# Minibinder design against a bacterial VOC domain-containing protein

Target sequence: MLDHVSLTVADLARAEHFYDAIFAALDVPKVGSDHADAWIGYGERSDADHPERSYFSVRLGPAPDDAPRRHYCFKASTRAAVDAFWQAGVTHGGFDLGAPGLRHYHASYYAAFLFDPDGNRIEAVCHRADAG

Starting binder sequence: GYDGMTIADVESELADLRHDLARFQRKIERLKASSENYSRMIYAYKIAVEETKEQIAELEQVLAEKRAAAQ

Structure prediction before any mutation:
């Protein structure tokens, strides 16, 4: 559905420290940086052979004070990856917004929530049944 | 949806939300007491507080409805 999204941060080095850690916890590769355009990217760039890929970029830019409820949710393949995402975030300049655990949305919705260092909301979710 | 939740499930979710509310409020106070400027994060947590209050109000309504139906 989404080919790519981007968000802005006030301090790219601080954000890179955070996003490198949380995407490593989710097994999401770092796929680019461009110091001239002040951005970093994670995930997989689409091309003609792989049109289904998606990626997430972080750009230096104005603080998003008019979008405090903006929310990005990443898929995690396991519940352990959700746990690792949260732990990596809170130890790399992020802020706890919801510890790993089941949510009421459906029986297998296992998620954690963080603010990044600029207050952007980041979630990771695993939908797999525990014994599955 | 809340339709598949039992009264006990709703009570448990309310307890978790009230715990989160208190935790976010304490975090705001810790950030205010810091020598560093956390005004952006304080604002972000204040929004989370308002959302948590909205969720509590919604689930309190759900709980009242489920209790009435169980009479």

All structures and effects described here come from computation, and none has been measured by experiment.

## Around the target's Leu97 and Pro68

The first mutant, p.Phe24Ser, replaces a ring in the binder's helix 1 that rests against the target's Leu97. It is predicted to bind far more weakly, and the complex can no longer be modelled reliably. Small, polar serine probably cannot supply the hydrophobic surface needed here.

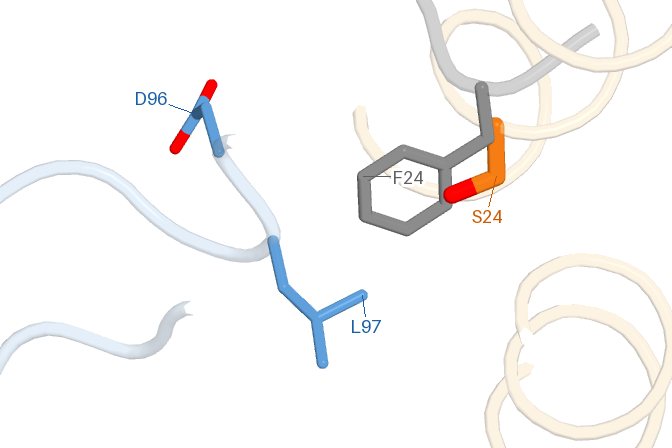
The replacement p.Phe24Ser near the target's Asp96 and Leu97, with the old side chain gray, the new one orange and target residues blue. In every panel, a dashed line is a polar contact in that particular model; the description keeps to bonds found in a majority of the models.

In helix 2, p.Tyr43Glu replaces a tyrosine lying against the target's Pro68. This is predicted to diminish binding. Glu43 finds no lasting partner, perhaps because it gives up ring packing and brings negative charge near the target's Asp65 and Asp66.

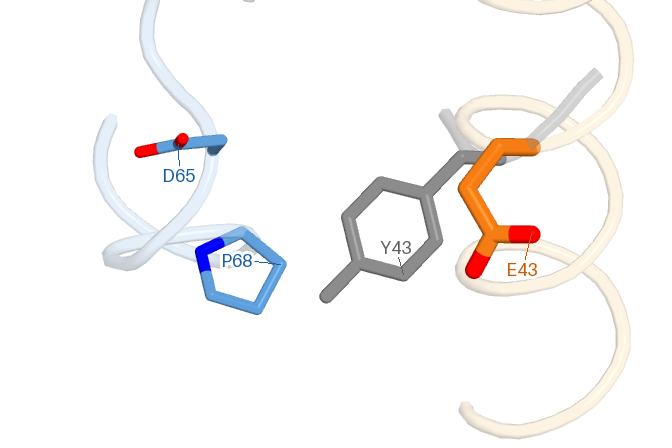
The replacement p.Tyr43Glu beside the target's Asp65 and Pro68.

The next mutant combines p.Phe24Trp, p.Tyr38Leu and p.Ile47Leu. The original residues touch the target's Leu97, Phe95, and Pro68 with Arg69, respectively. The combination is predicted to be severely damaging and yields no trustworthy binding arrangement. All three sites stay hydrophobic, so shape may matter, but no single replacement can be blamed.

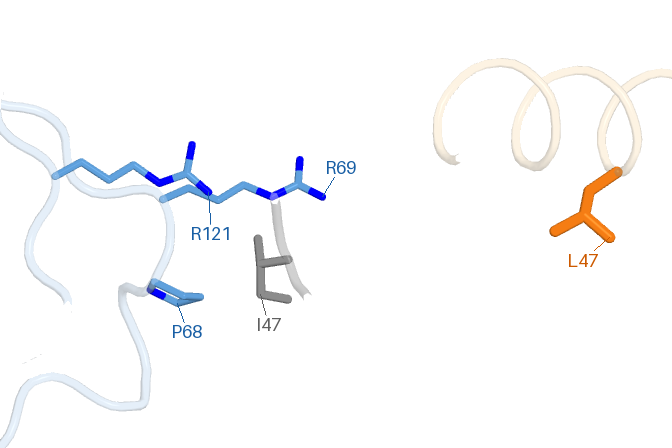
The replacement p.Ile47Leu, overlaid on the parent's pose, with the target's Pro68, Arg69 and Arg121.

The same isoleucine, which spans the target's Pro68 and Arg69, changes alone in p.Ile47Pro. Weaker binding is predicted. Pro47 reaches only Pro68, and the binder's Arg40 loses touch with the target's Ala63. Proline lacks a backbone NH and may distort helix 2.

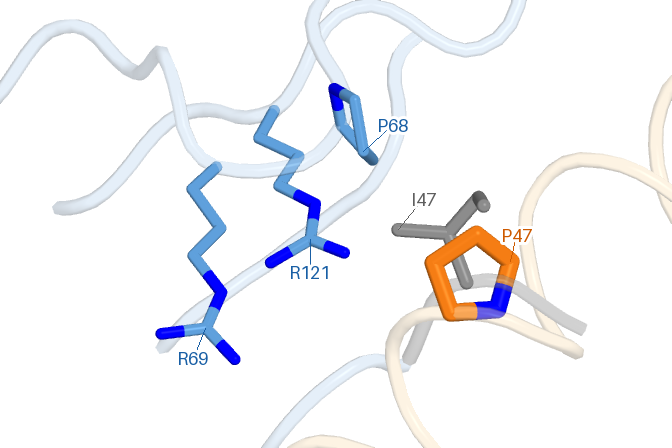
The replacement p.Ile47Pro near the target's Pro68, Arg69 and Arg121.

## Helix 2 and the target's Phe95 and Phe115

In p.Met41Ile, the outgoing methionine contacts the target's Phe95, Phe115 and Gly119. The mutant is predicted to bind more tightly and becomes the parent sequence. Ile41 touches only Phe95, while the binder's Glu50 gains a salt bridge to the target's Arg69. A compact, less flexible side chain may let the helix settle better, though the contacts do not establish this.

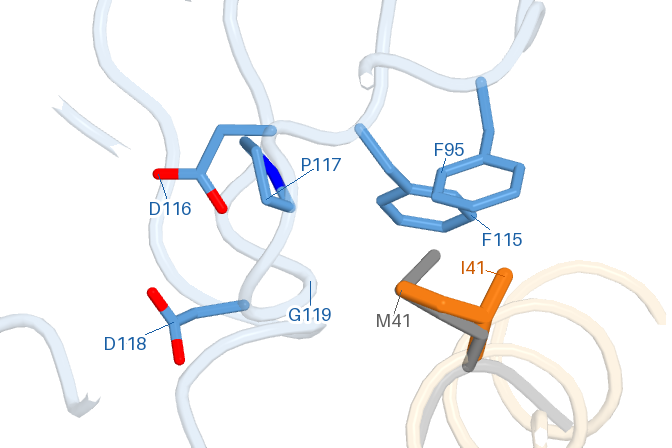
The replacement p.Met41Ile with the target's Phe95, Phe115 and neighboring residues through Gly119.

The binder's Ala44, which meets the target's Pro68 and Phe115, is lengthened by p.Ala44Met. Predicted binding is essentially unchanged, so alanine stays. Met44 additionally reaches Gly119, but the binder's Tyr43 leaves Pro68, and Glu51 and Glu54 take over from Ile47 and Glu50 at the target's Arg69. These gains and losses seem to cancel.

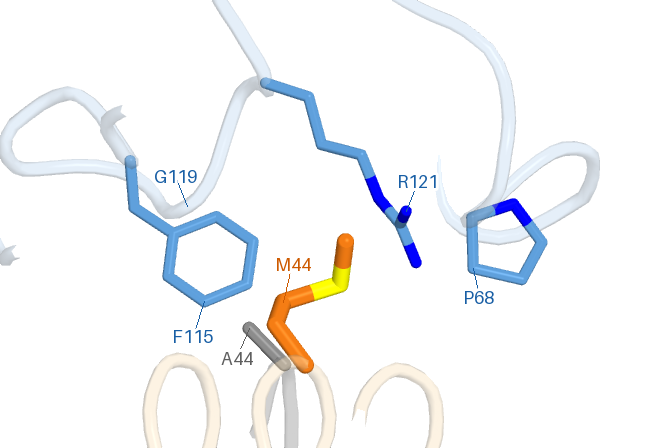
The replacement p.Ala44Met among the target's Pro68, Phe115, Gly119 and Arg121.

Another mutant, p.Ala44Glu, puts an acid at that same site against Pro68 and Phe115. It is predicted to be damaging. Glu44 touches Phe115 and Gly119 but not Pro68, and the binder's Arg40, Tyr43 and Ile47 each give up an interaction. Since methionine fits, charge in a nonpolar spot is a likelier problem than size.

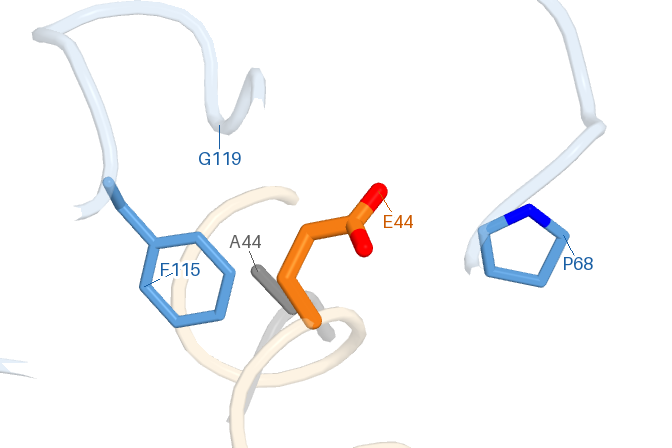
The replacement p.Ala44Glu with the target's Pro68, Phe115 and Gly119.

## Helix 1 and the target's His104 and Asp96

Three replacements come together in p.Asp9Glu, p.Glu13Trp and p.Tyr43Arg. In the parent sequence, Asp9 has no stable partner, Glu13 hydrogen-bonds to the target's His104, and Tyr43 touches Pro68 and hydrogen-bonds to the Asp65 backbone. The trio is predicted to boost binding, and all three are carried forward.

Glu9 grazes His104, Trp13 lies against His104 and Tyr105, and Arg43 forms a salt bridge with Asp66. The binder's Asp16 also gains a hydrogen bond to His104, and Lys27 a salt bridge to Asp96, while a few helix 2 contacts disappear. Aromatic packing and charge pairing are both plausible contributors, but this mutant cannot separate them.

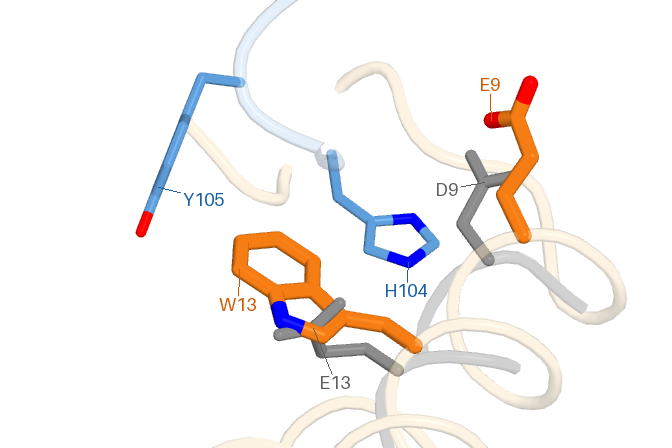
The replacements p.Glu13Trp and p.Asp9Glu near the target's His104 and Tyr105.

The replacement p.His19Ser alters a helix 1 residue with no consistent target contact. It is predicted to be tolerated without benefit and is not adopted. Ser19 likewise engages nothing, suggesting that this position lies outside the interface.

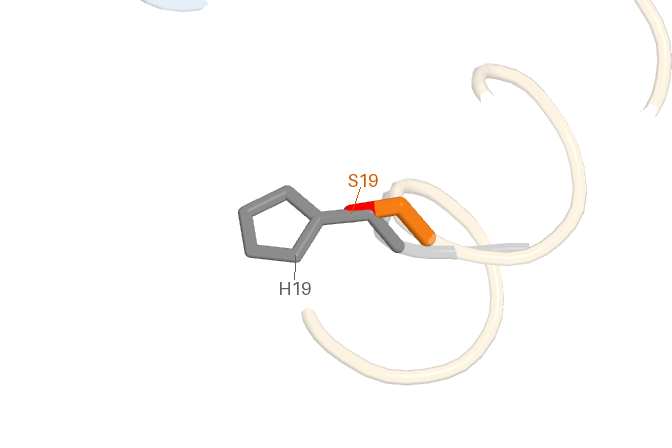
The replacement p.His19Ser, with no target residue close enough to draw.

With p.Lys27Tyr, the binder exchanges the lysine that forms a salt bridge with the target's Asp96. Tighter binding is predicted, making this the new parent sequence. Tyr27 both lies against Asp96 and hydrogen-bonds to it, although the binder's Glu54 loses a salt bridge to Arg69. A rigid ring may hold its polar tip in place at less cost than flexible lysine.

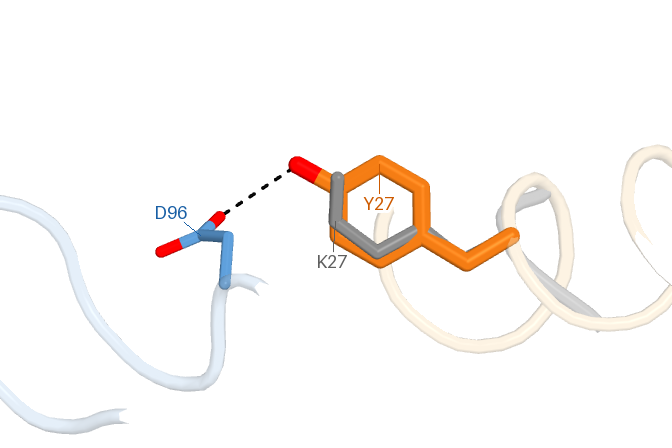
The replacement p.Lys27Tyr beside the target's Asp96.

## Both helices along the target's Phe95 to Leu97 strand

The next mutant carries p.Phe24Tyr, p.Ile41Met and p.Tyr45Lys. Phe24 contacts the target's Leu97 and Ile41 its Phe95, while Tyr45 touches Phe95 and Phe115 and hydrogen-bonds to the Asp96 backbone. Binding is predicted to diminish sharply, with no dependable model of the complex. The starting design accommodated Met41, so the added hydroxyl at 24 and the charge at 45 are stronger suspects, though neither is isolated.

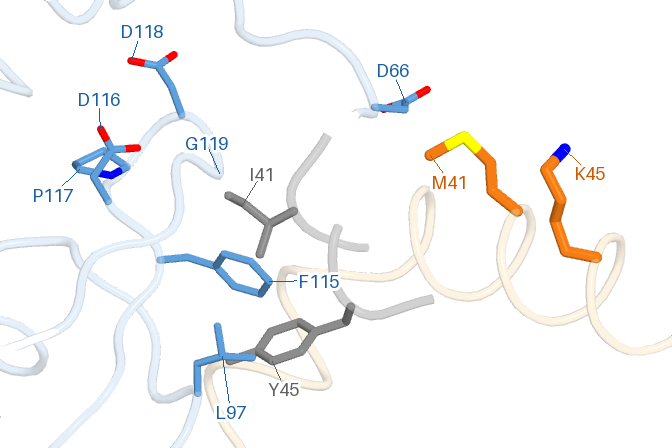
The replacements p.Ile41Met and p.Tyr45Lys, overlaid on the parent's pose, with target residues including Asp66, Leu97 and Phe115.

In helix 1, p.Trp13Tyr, p.Asp16Ser and p.Arg23Tyr are made together. Trp13 covers the target's His104 and Tyr105, Asp16 hydrogen-bonds to His104, and Arg23 pairs with Asp96. This mutant is predicted to bind much more weakly. Tyr13 touches and hydrogen-bonds to His104 but misses Tyr105, and Ser16 has no regular partner. Tyr23 hydrogen-bonds to Asp96 while Tyr27 stops doing so. A looser grip around His104 and competition between tyrosines could each contribute.

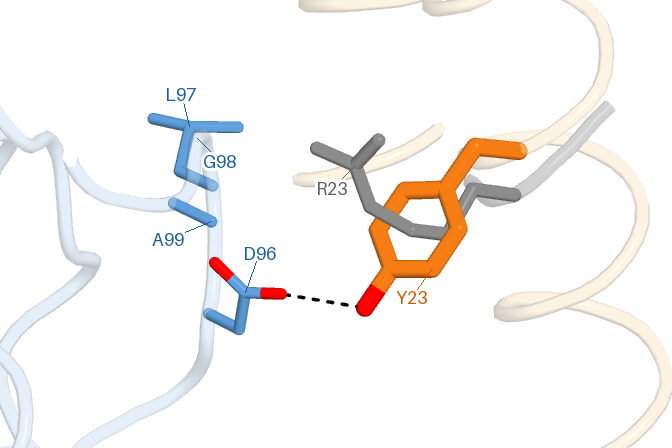
The replacement p.Arg23Tyr near the target's Asp96, Leu97, Gly98 and Ala99.

## Contacts at the target's Arg121, His104, Phe115 and Asp96

The helix 2 replacement p.Glu51Leu removes a glutamate that touches the target's Pro68 and forms a salt bridge with Arg121. The predicted effect is neutral, and Glu51 remains. Leu51 rests against Pro68 and Arg69, which may compensate for the lost charge pair, while the binder's Arg43 sits less closely against Asp66.

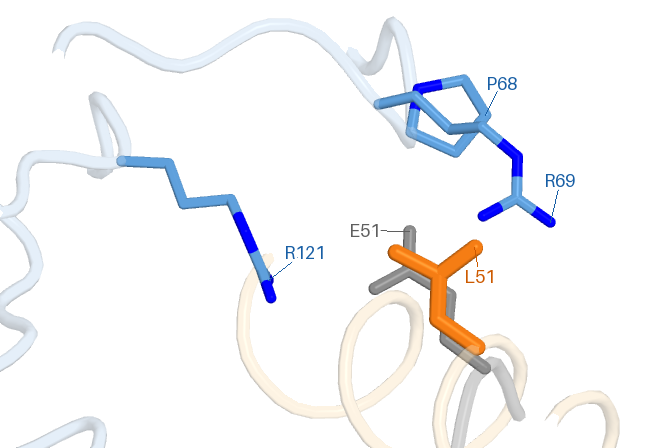
The replacement p.Glu51Leu with the target's Pro68, Arg69 and Arg121.

The reversion p.Glu9Asp shortens a side chain that only brushes the target's His104. It is predicted to bind about as tightly as the parent sequence, which keeps Glu9. Asp9 makes no persistent contact. The earlier triple mutant therefore probably owed its gain to Trp13, Arg43 or both.

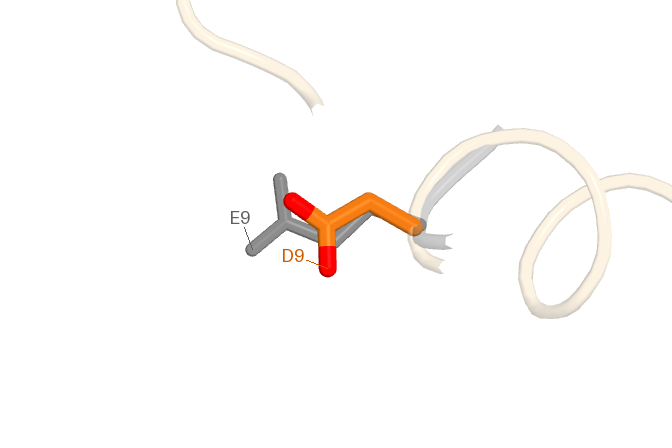
The replacement p.Glu9Asp, with no target residue near enough to show.

In p.Tyr45Gly, the binder loses the side chain that contacts the target's Phe95, Phe115 and Asp96 backbone. This is predicted to be highly damaging. Gly45 scarcely reaches Phe115, and Tyr27 loses its hydrogen bond to Asp96. New contacts from Ile41 to Phe115 and from Glu54 to Arg69 do not compensate. Glycine probably leaves a cavity and may also loosen the helix.

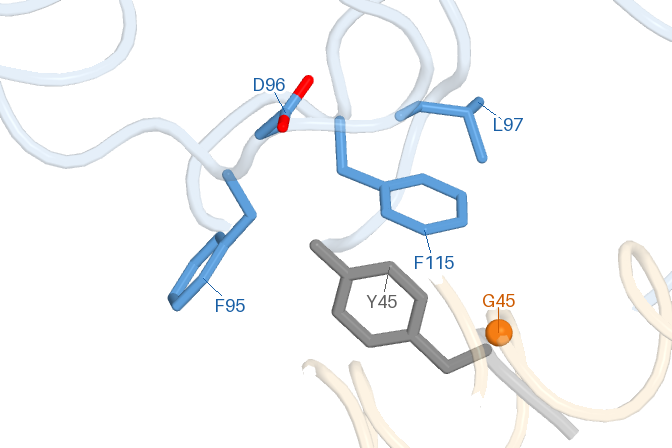
The replacement p.Tyr45Gly among the target's Phe95, Asp96, Leu97 and Phe115.

The replacement p.Arg23Leu exchanges an arginine that forms a salt bridge with the target's Asp96. It is predicted to leave binding much the same and is not kept. Leu23 makes only glancing contact with Asp96, so the salt bridge appears dispensable, perhaps because Tyr27 and Tyr45 already engage that residue.

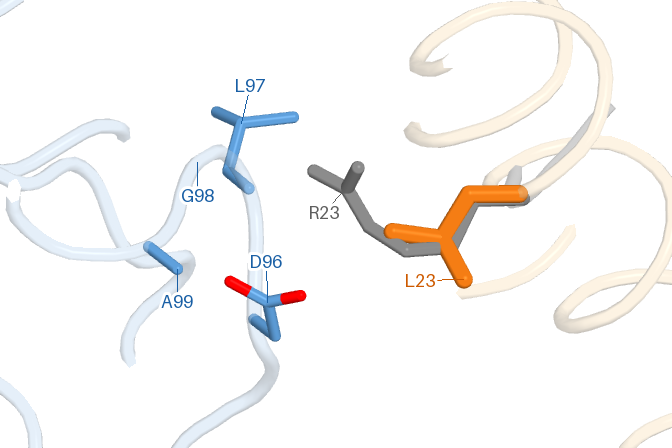
The replacement p.Arg23Leu near the target's Asp96, Leu97, Gly98 and Ala99.

## The interface as a whole

The best design carries p.Asp9Glu, p.Glu13Trp, p.Lys27Tyr, p.Met41Ile and p.Tyr43Arg. It is predicted to bind far more tightly than the starting design, and its interface is modelled with confidence.

Final binder sequence: GYDGMTIAEVESWLADLRHDLARFQRYIERLKASSENYSRIIRAYKIAVEETKEQIAELEQVLAEKRAAAQ

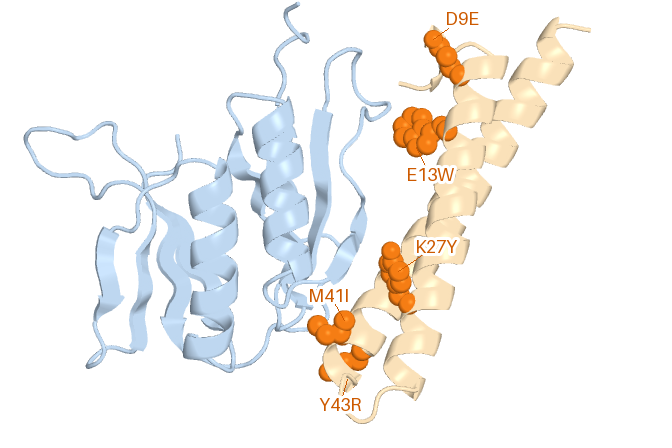
The final complex, with the target pale blue, the binder pale orange and side chains that differ from the start as orange spheres.

The predictions favor a hydrophobic center over the target's Phe95, Leu97 and Phe115. The binder's Phe24 and Tyr45 matter most clearly, as shrinking either causes a large predicted loss. Isoleucine is preferred to methionine at 41, and position 44 accepts nonpolar alanine or methionine. Tyr38 also contacts Phe95 but was never changed alone.

Around that center, the predictions favor tyrosine at 27 for the target's Asp96 and, as a pair, tryptophan at 13 for His104 and Tyr105 with arginine at 43 for Asp66. Asp16 and Ile47 are worth retaining against His104 and Pro68, though the evidence for Asp16 is indirect. Binder positions 9, 19, 23 and 51 each tolerate the single replacement tried, even where a salt bridge is lost. The predictions argue against glutamate at 43 or 44, proline at 47, and small residues in place of the rings at 24 and 45.